Scientist: The target is a BsuPI domain-containing intracellular proteinase inhibitor from FCB group bacteria.

Its sequence: MRSLLLVGLLLASACGDGSTFGPRDPASLHTEWVVESAPEGLIERVVIDSVFWNPAALLPTGDDAVVEVEGPYLILFRNTGEQALEMRYDLRFLEEGGFLVDRFIPFGQPVRLAAGQQTRQEGRFVIRSSPDIGRFGLLTMQIVARMLLPEP

The starting minibinder: VRRHYRVPPDISDEDFEEYEREEREVLAEWRASLEASPKASEKHRRLFELNEEDFLEIVADYREERA

Folding the sequences together gives this model.
């Protein structure tokens, strides 16, 4: 998996409003790519060409123990294989130490990928976190996918 | 309100069955992970409980709508 901290560093160079960081320091953002299941021979056929995400906003919920964390994501998936496939994926957010914080399932699934096709998956995620995890925690966005062959 | 960001309001029966199956597996793995970790704290358990509550509410609402 490629490191995506370099994309985050470009955002950090824009520097925020009066804190050491903007909404979240991009250099602390991590991404993992996981294929949870796939038909035989297809596990390594989809790669991530690029990913960007940013936990840009922390919003109150009315429960002092919980905040909403929202932000943009953009993922470029590419089917490197010779077979079309369908993919279902979700975004799992992990804190330092590997504890799951929350999970976000983008709409518009399954995603169809023709042989050789690159597809752009983008939107805004919304998750819930404890205030201390969401504020300065080192979040990892784990992209977890399951692959299927399309019906003939 | 919380249901809107977890499943589409017009989800098909087939897609909902898949969501329900996968979510049960994820929640079971999440619970097991917390139980196996001596460093898991109340804040980690609270986040799990919020997700479990969402799931149960989503399933109940879906079944009521289809009834």
């Amino acid at each position: 998996m490629r490191s995506l901290l370099l994309v985050g560093l470009l955002l950090a160079s824009a520097c925020g409003d009066g804190s050491t960081f903007g909404p979240r320091d991009p250099a602390s953002l991590h991404t993992e790519w996981v294929v949870e299941s796939a038909p035989e021979g297809l596990i390594e056929r989809v790669v991530i060409d690029s990913v960007f995400w940013n936990p840009a906003a922390l919003l109150p919920t009315g429960d002092d123990a919980v905040v909403e964390v929202e932000g943009p994501y953009l993922i470029l998936f590419r089917n490197t294989g010779e077979q079309a496939l369908e993919m279902r994926y979700d975004l799992r957010f992990l804190e330092e130490g590997g504890f799951l914080v929350d999970r976000f399932i983008p709409f518009g699934q399954p995603v169809r990928l023709a042989a050789g096709q690159q597809t752009r998956q983008e939107g805004r995620f919304v998750i819930r976190s404890s205030p201390d995890i969401g504020r300065f925690g080192l979040l990892t966005m784990q992209i977890v996918a399951r692959m299927l062959l399309p019906e003939p | 309100v919380r249901r809107h960001y977890r499943v589409p309001p017009d989800i098909s029966d087939e897609d909902f069955e898949e969501y329900e199956r996968e979510e049960r597996e994820v929640l079971a793995e999440w619970r097991a992970s917390l139980e196996a970790s001596p460093k898991a704290s109340e804040k980690h358990r609270r986040l799990f409980e919020l997700n479990e509550e969402d799931f149960l509410e989503i399933v109940a609402d879906y079944r009521e709508e289809r009834a």

Where does it sit?

Colleague: Its two helices and opening loop lie against target strands carrying Arg88, Asp102, Arg103 and Arg128, flanked by hydrophobic loop residues such as Phe99 and Phe107. Every structure and binding outcome here is computed, not measured.

Scientist: How do E18W and A40M alter the binder's recognition of the target?

Colleague: Predicted recognition worsens sharply. Trp18, in the first helix, adds contact with the target's Ile105. Met40, between the helices, still touches target Phe99, but the binder's Leu34 and His44 lose it, possibly through crowding.

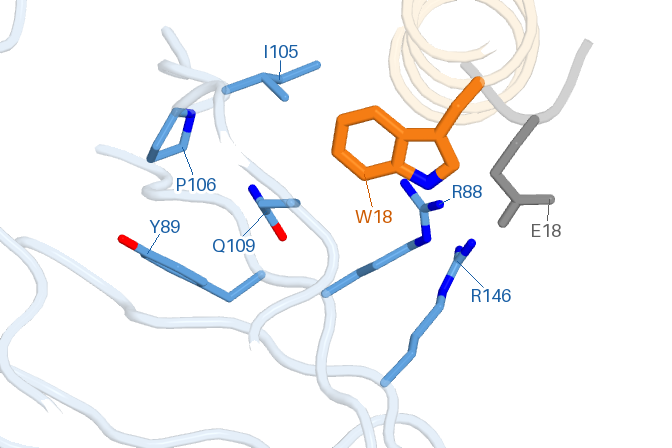
E18W near target Arg88 and Ile105, with the old side chain gray, the new orange and target residues blue. These views use one predicted model apiece and draw its polar contacts as dashes; the text goes by what most predictions agree on, which may be fewer bonds.

Scientist: Are K43R and L50V, in the second helix, worth it?

Colleague: Not for binding; little change is expected. Arg43 trades a salt bridge with the target's Asp132 for one with Glu95, and Val50 retains contact with target Val66. We keep the starting design.

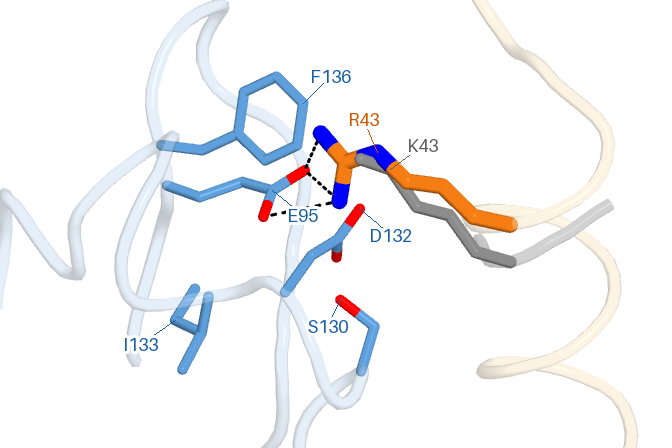
K43R with target Glu95, Asp132 and Ile133.

Scientist: Should I prioritize R6Y with A40I?

Colleague: No, predicted binding falls steeply. In the opening loop, Arg6 pairs with the target's Asp102 and hydrogen-bonds to its Arg103 backbone; uncharged Tyr6 only touches target Phe107. With Ile40, the binder's Leu34 and His44 again leave target Phe99.

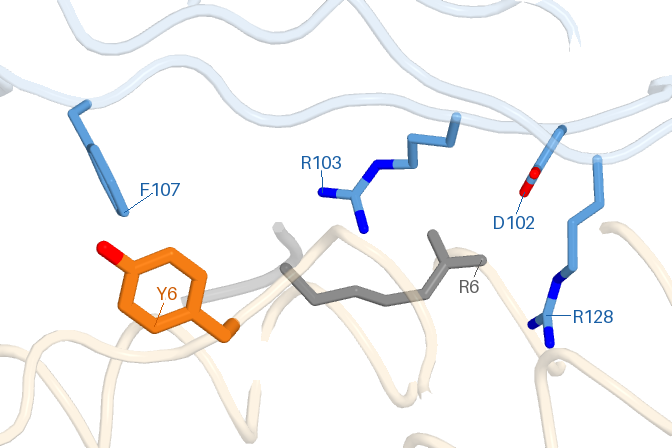
R6Y with target Asp102, Arg103 and Phe107.

Scientist: What do S37P and N51D do to recognition?

Colleague: It is predicted to be far worse, with no reliable placement for the binder. Ser37 originally touches the target's Phe99, and Asn51 hydrogen-bonds to its Asp102. Aspartate there might repel, and proline might distort the loop.

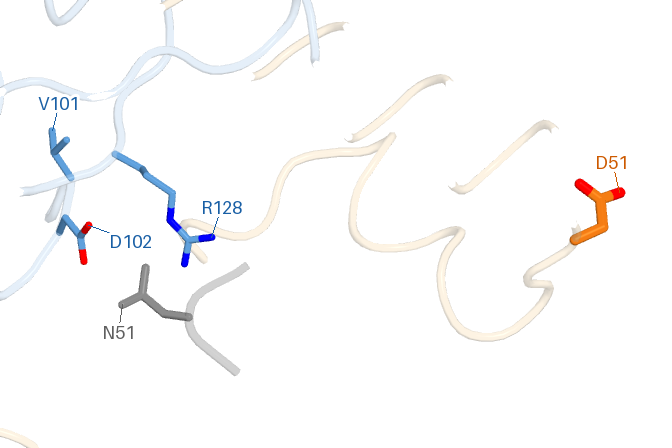
N51D laid onto the earlier pose, near target Asp102 and Arg128.

Scientist: Is E22D with R46F worthwhile?

Colleague: Probably, yes; a gain in binding is predicted. Shorter Asp22 switches its salt bridge from the target's Arg146 to Arg103, despite nearby acids. Phe46 gives up a bridge to target Asp63 and rests against Ala65 and Val66, plausibly covering hydrophobic surface. Either could be responsible, and both enter the best design so far.

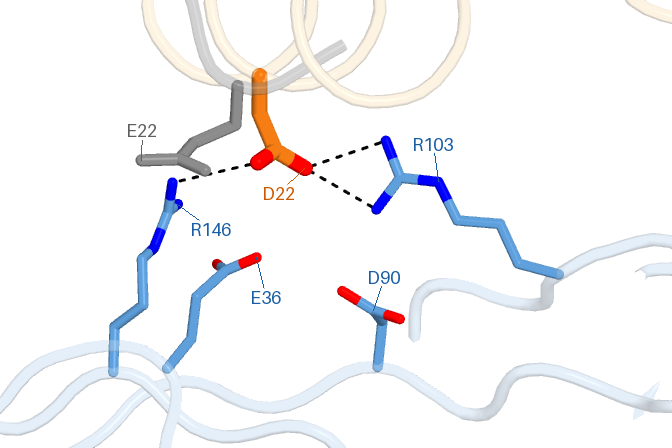
E22D among target Glu36, Asp90, Arg103 and Arg146.

Scientist: Do A40Q and L50H deserve priority?

Colleague: No, predicted binding falls. Gln40 still touches the target's Phe99, but the more polar His50 loses target Val66, keeping only Arg128. The binder's Glu-like anchor on that arginine, Asp54, also loses its salt bridge.

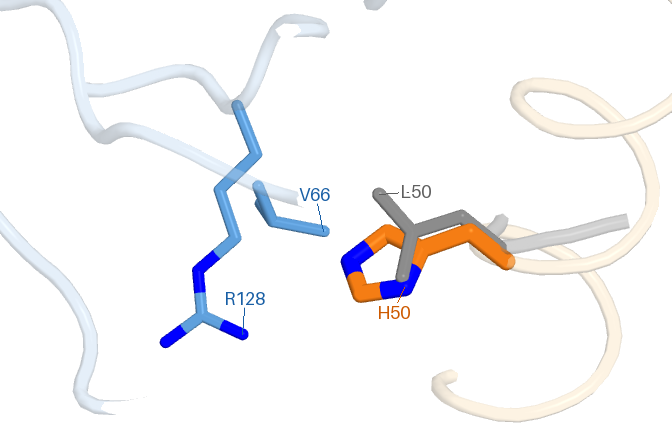
L50H beside target Val66 and Arg128.

Scientist: How does recognition respond to H44Q and L50I?

Colleague: It is predicted to worsen. Gln44 stays against the target's Phe99 but loses histidine's hydrogen bond to Glu95. Ile50 keeps target Val66 and lets go of Arg128. Either loss could matter.

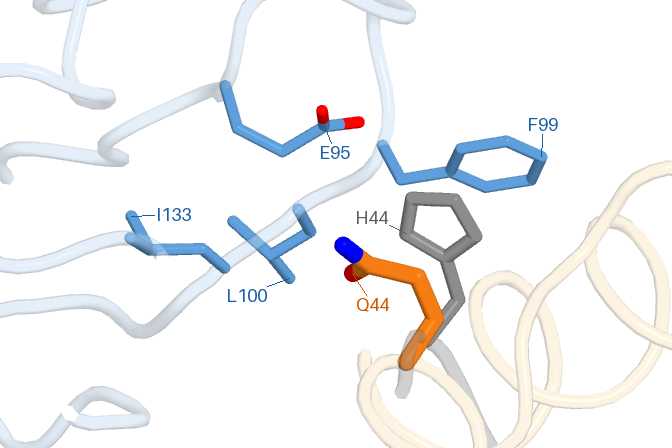
H44Q near target Glu95 and Phe99.

Scientist: Y5H and D22Y: worth making?

Colleague: Probably not; a large drop in binding is predicted. His5 keeps the target's Val126 but loses Arg128. Tyr22 hydrogen-bonds to target Asp90 and Arg92, yet forfeits the Arg103 salt bridge, and binder Asp15 loses its bridge to target Arg88. The new contacts apparently don't compensate.

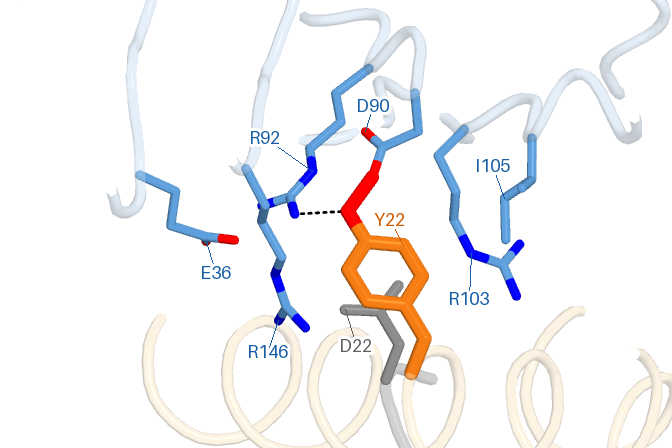
D22Y with target Asp90, Arg92 and Arg103.

Scientist: Should I put R6Y with F46G high on my list?

Colleague: No, predicted binding is much weaker. Tyr6 merely grazes the target's Ile105 and Phe107, without arginine's polar bonds. Gly46 has no side chain to cover target Ala65 and Val66, and may loosen the helix.

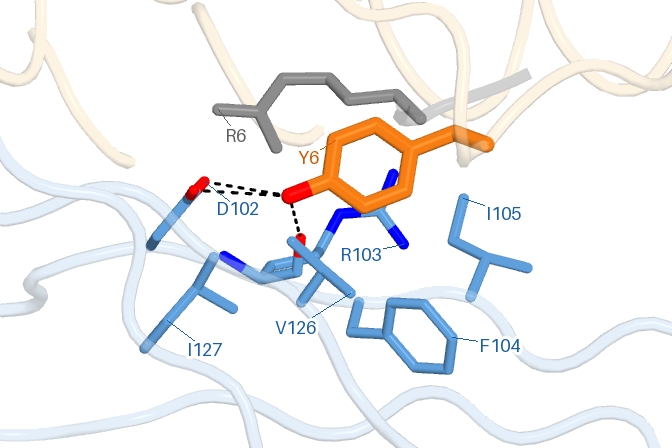
R6Y near target Asp102, Arg103 and Ile105.

Scientist: How do P8G and D15T affect recognition?

Colleague: It suffers heavily in the prediction. Gly8 only brushes the target's Phe107, where proline sat snugly, and the binder's Val7 and Ile11 lose that ring too. Neutral Thr15 drops the salt bridge to target Arg88.

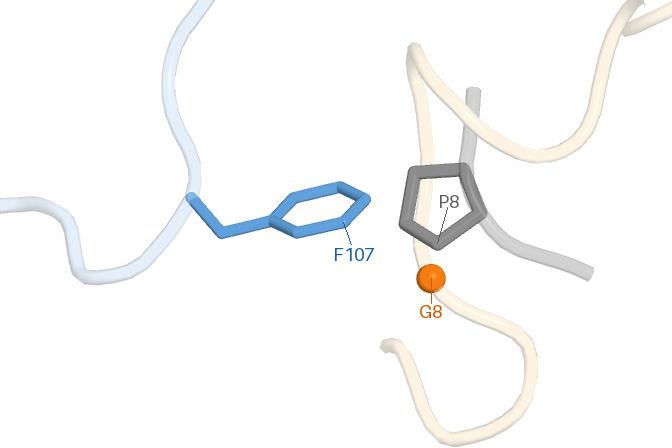
P8G beside target Phe107.

Scientist: Would Y5R with D54E pay off?

Colleague: Probably; stronger binding is predicted. Where tyrosine leaned on the target's Val126 and Arg128, Arg5 bridges to Asp102 and hydrogen-bonds to the Val126 backbone. Longer Glu54 preserves the bridge to target Arg128. The added polar bonds may explain the gain, though neither substitution is tested alone. Both join the best design so far.

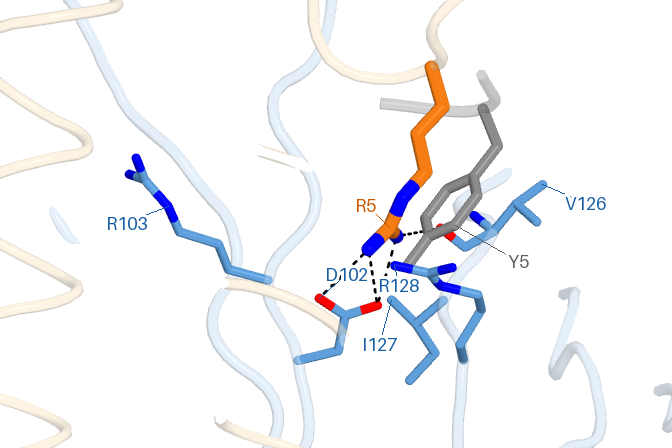
Y5R with target Asp102, Val126 and Arg128.

Scientist: Should I prioritize W30Q and S33K?

Colleague: No particular reason; predicted binding holds level. Gln30 loses tryptophan's contact with the target's Val101 but hydrogen-bonds to its Leu100 backbone. Lys33 reaches target Gly97 and Phe99, where serine had no steady contact. The pose shifts, and neither substitution is kept.

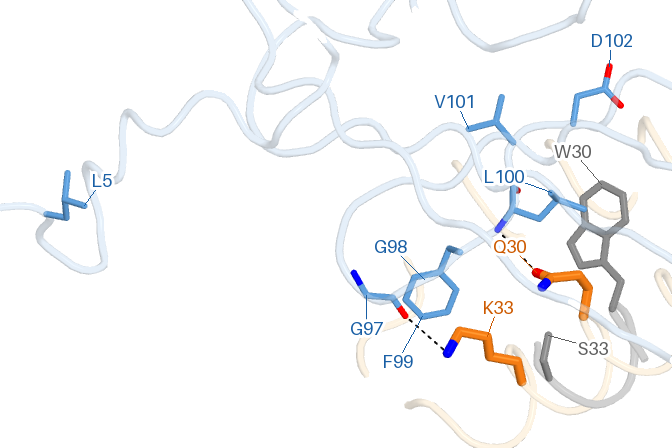
W30Q and S33K near target Gly97, Phe99, Leu100 and Val101.

Scientist: And recognition with H4G and S33K?

Colleague: Essentially unchanged in the prediction. Neither histidine nor glycine at binder position 4 holds the target steadily. Lys33 again bonds to the backbone of target Gly97, with no evident benefit.

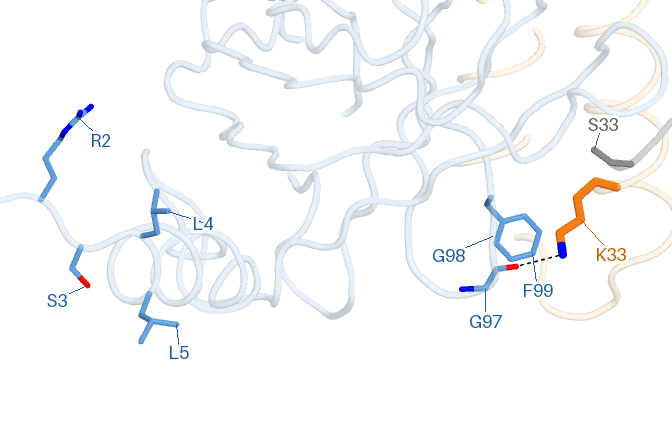
S33K beside target Gly97 and Phe99.

Scientist: Is H4G worth pairing with E23H?

Colleague: Probably not; binding is expected to fall sharply. His23 reduces a salt bridge with the target's Arg103 to a hydrogen bond, and binder Arg6 loses its bond to that residue's backbone. Gly4 makes only glancing contact and was just tolerated, so suspicion falls on His23.

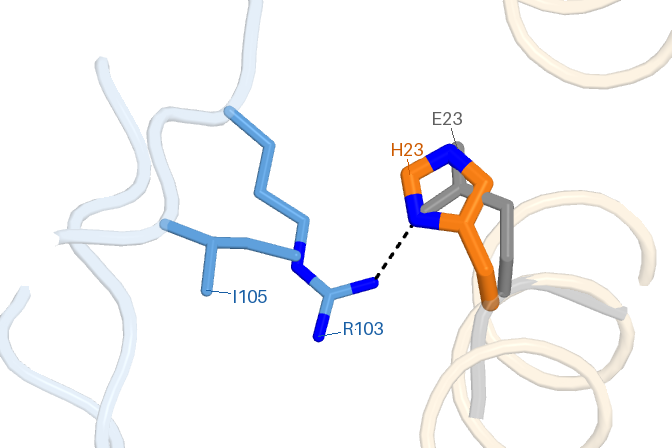
E23H near target Arg103 and Ile105.

Scientist: Would you prioritize R6Y with S37G?

Colleague: No, the predicted loss of binding is large. Tyr6 again abandons the target's Asp102 and Arg103 for Phe107, Gly37 leaves target Phe99, and the pose moves.

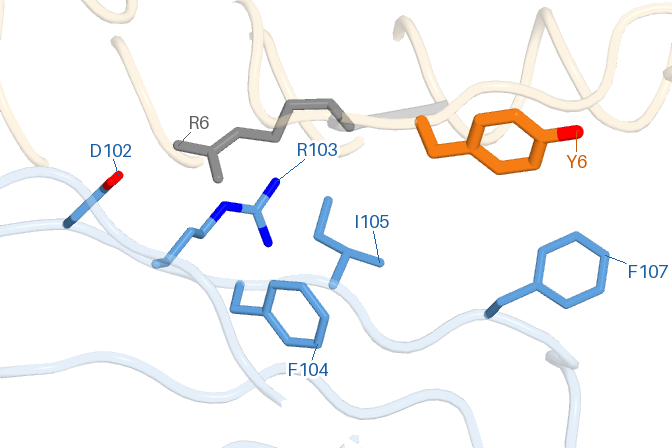
R6Y with target Asp102, Arg103 and Phe107.

Scientist: How do R5E and V26F change recognition?

Colleague: Hardly at all, by prediction, so they aren't retained. Glu5 loses the bridge to the target's Asp102 and sits near its acidic Glu68. Phe26 extends valine's contact with target Arg103 to Arg92 and Leu100, perhaps offsetting that loss.

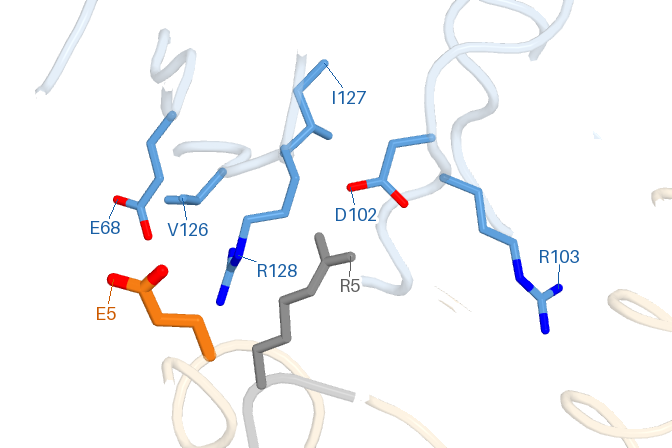
R5E among target Glu68, Asp102 and Val126.

Scientist: Are R6W and V26I worth a try?

Colleague: Probably not; predicted binding drops a long way. Trp6 skims the target's Phe107 and replaces none of arginine's polar bonds. Ile26 touches target Arg103 as valine does, but binder Asp22 loses its bridge there.

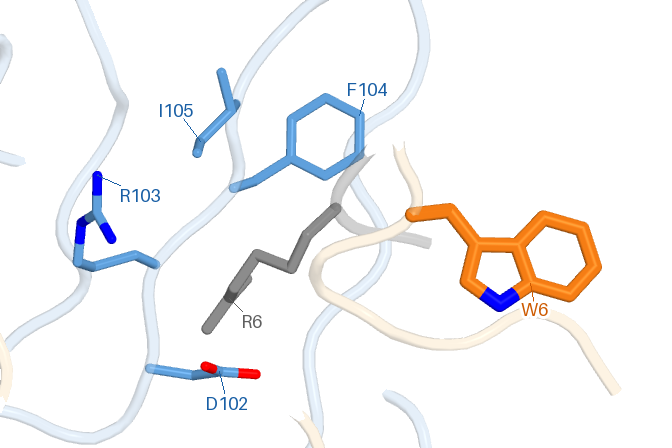
R6W near target Asp102, Arg103 and Ile105.

Scientist: Should E23T with L47F take priority?

Colleague: Not particularly; predicted binding is about the same. Phe47 leaves the target's Val101 for Val66 and Ser130, keeping Ser129, as the pose shifts. Thr23, like histidine, only hydrogen-bonds to target Arg103, so losing that salt bridge alone may not explain the histidine result.

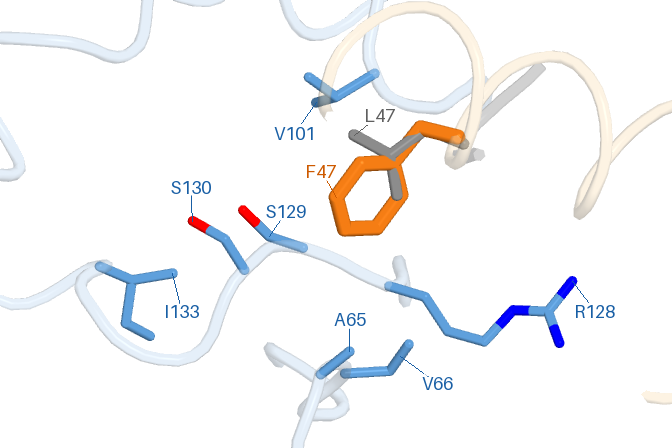
L47F among target Val66, Val101, Ser129 and Ser130.

Scientist: What happens to recognition with D22I and R31Q?

Colleague: It is predicted to deteriorate greatly, and the binder's position becomes uncertain. Asp22 bridges the target's Arg103 and Arg146 in the best design so far, which hydrophobic isoleucine cannot do. Binder Arg31 has no steady target contact, making position 22 the likelier cause.

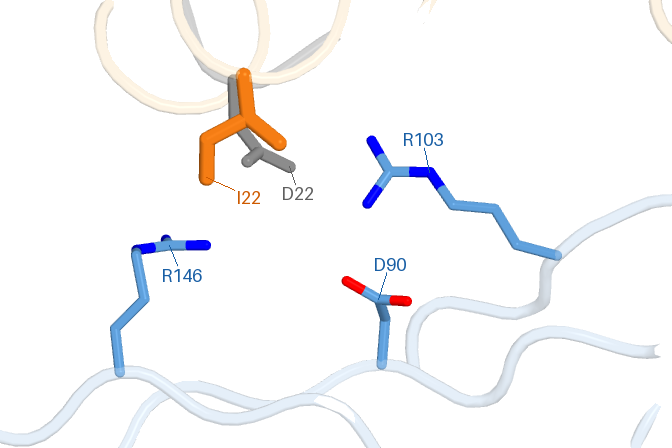
D22I laid onto the earlier pose, near target Asp90, Arg103 and Arg146.

Scientist: Which design comes out best overall?

Colleague: The one carrying Y5R, E22D, R46F and D54E, with a confidently modelled interface and better predicted binding than the start.

Its sequence: VRRHRRVPPDISDEDFEEYERDEREVLAEWRASLEASPKASEKHRFLFELNEEEFLEIVADYREERA

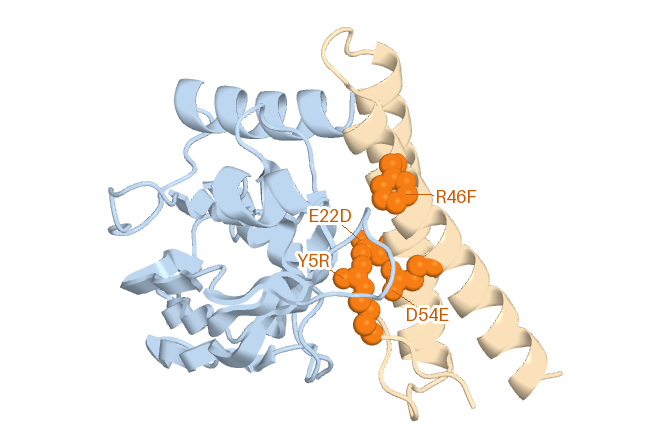
The final complex, with the target pale blue, the binder pale orange and side chains that differ from the start as orange spheres.

Scientist: So what does this target want from a binder?

Colleague: The predictions favor matched charges along its strands, though paired substitutions make individual credit uncertain. Keep binder Arg6 against target Asp102 and the Arg103 backbone; every variant with an aromatic there fares far worse. Arg5 suits the same region but seems more replaceable. Offer acids at binder positions 15, 22 and 54 to the target's arginines; position 23 accepts glutamate or, in one pairing, threonine.

Around those charges, the predictions favor binder Pro8 against target Phe107, Phe46 and Leu50 against target Val66, and His44 and a small residue at 40 beside target Phe99. Avoid bulky or hydrophobic side chains at 22, histidine at 23, an acid at 51, and glycines that remove existing contacts.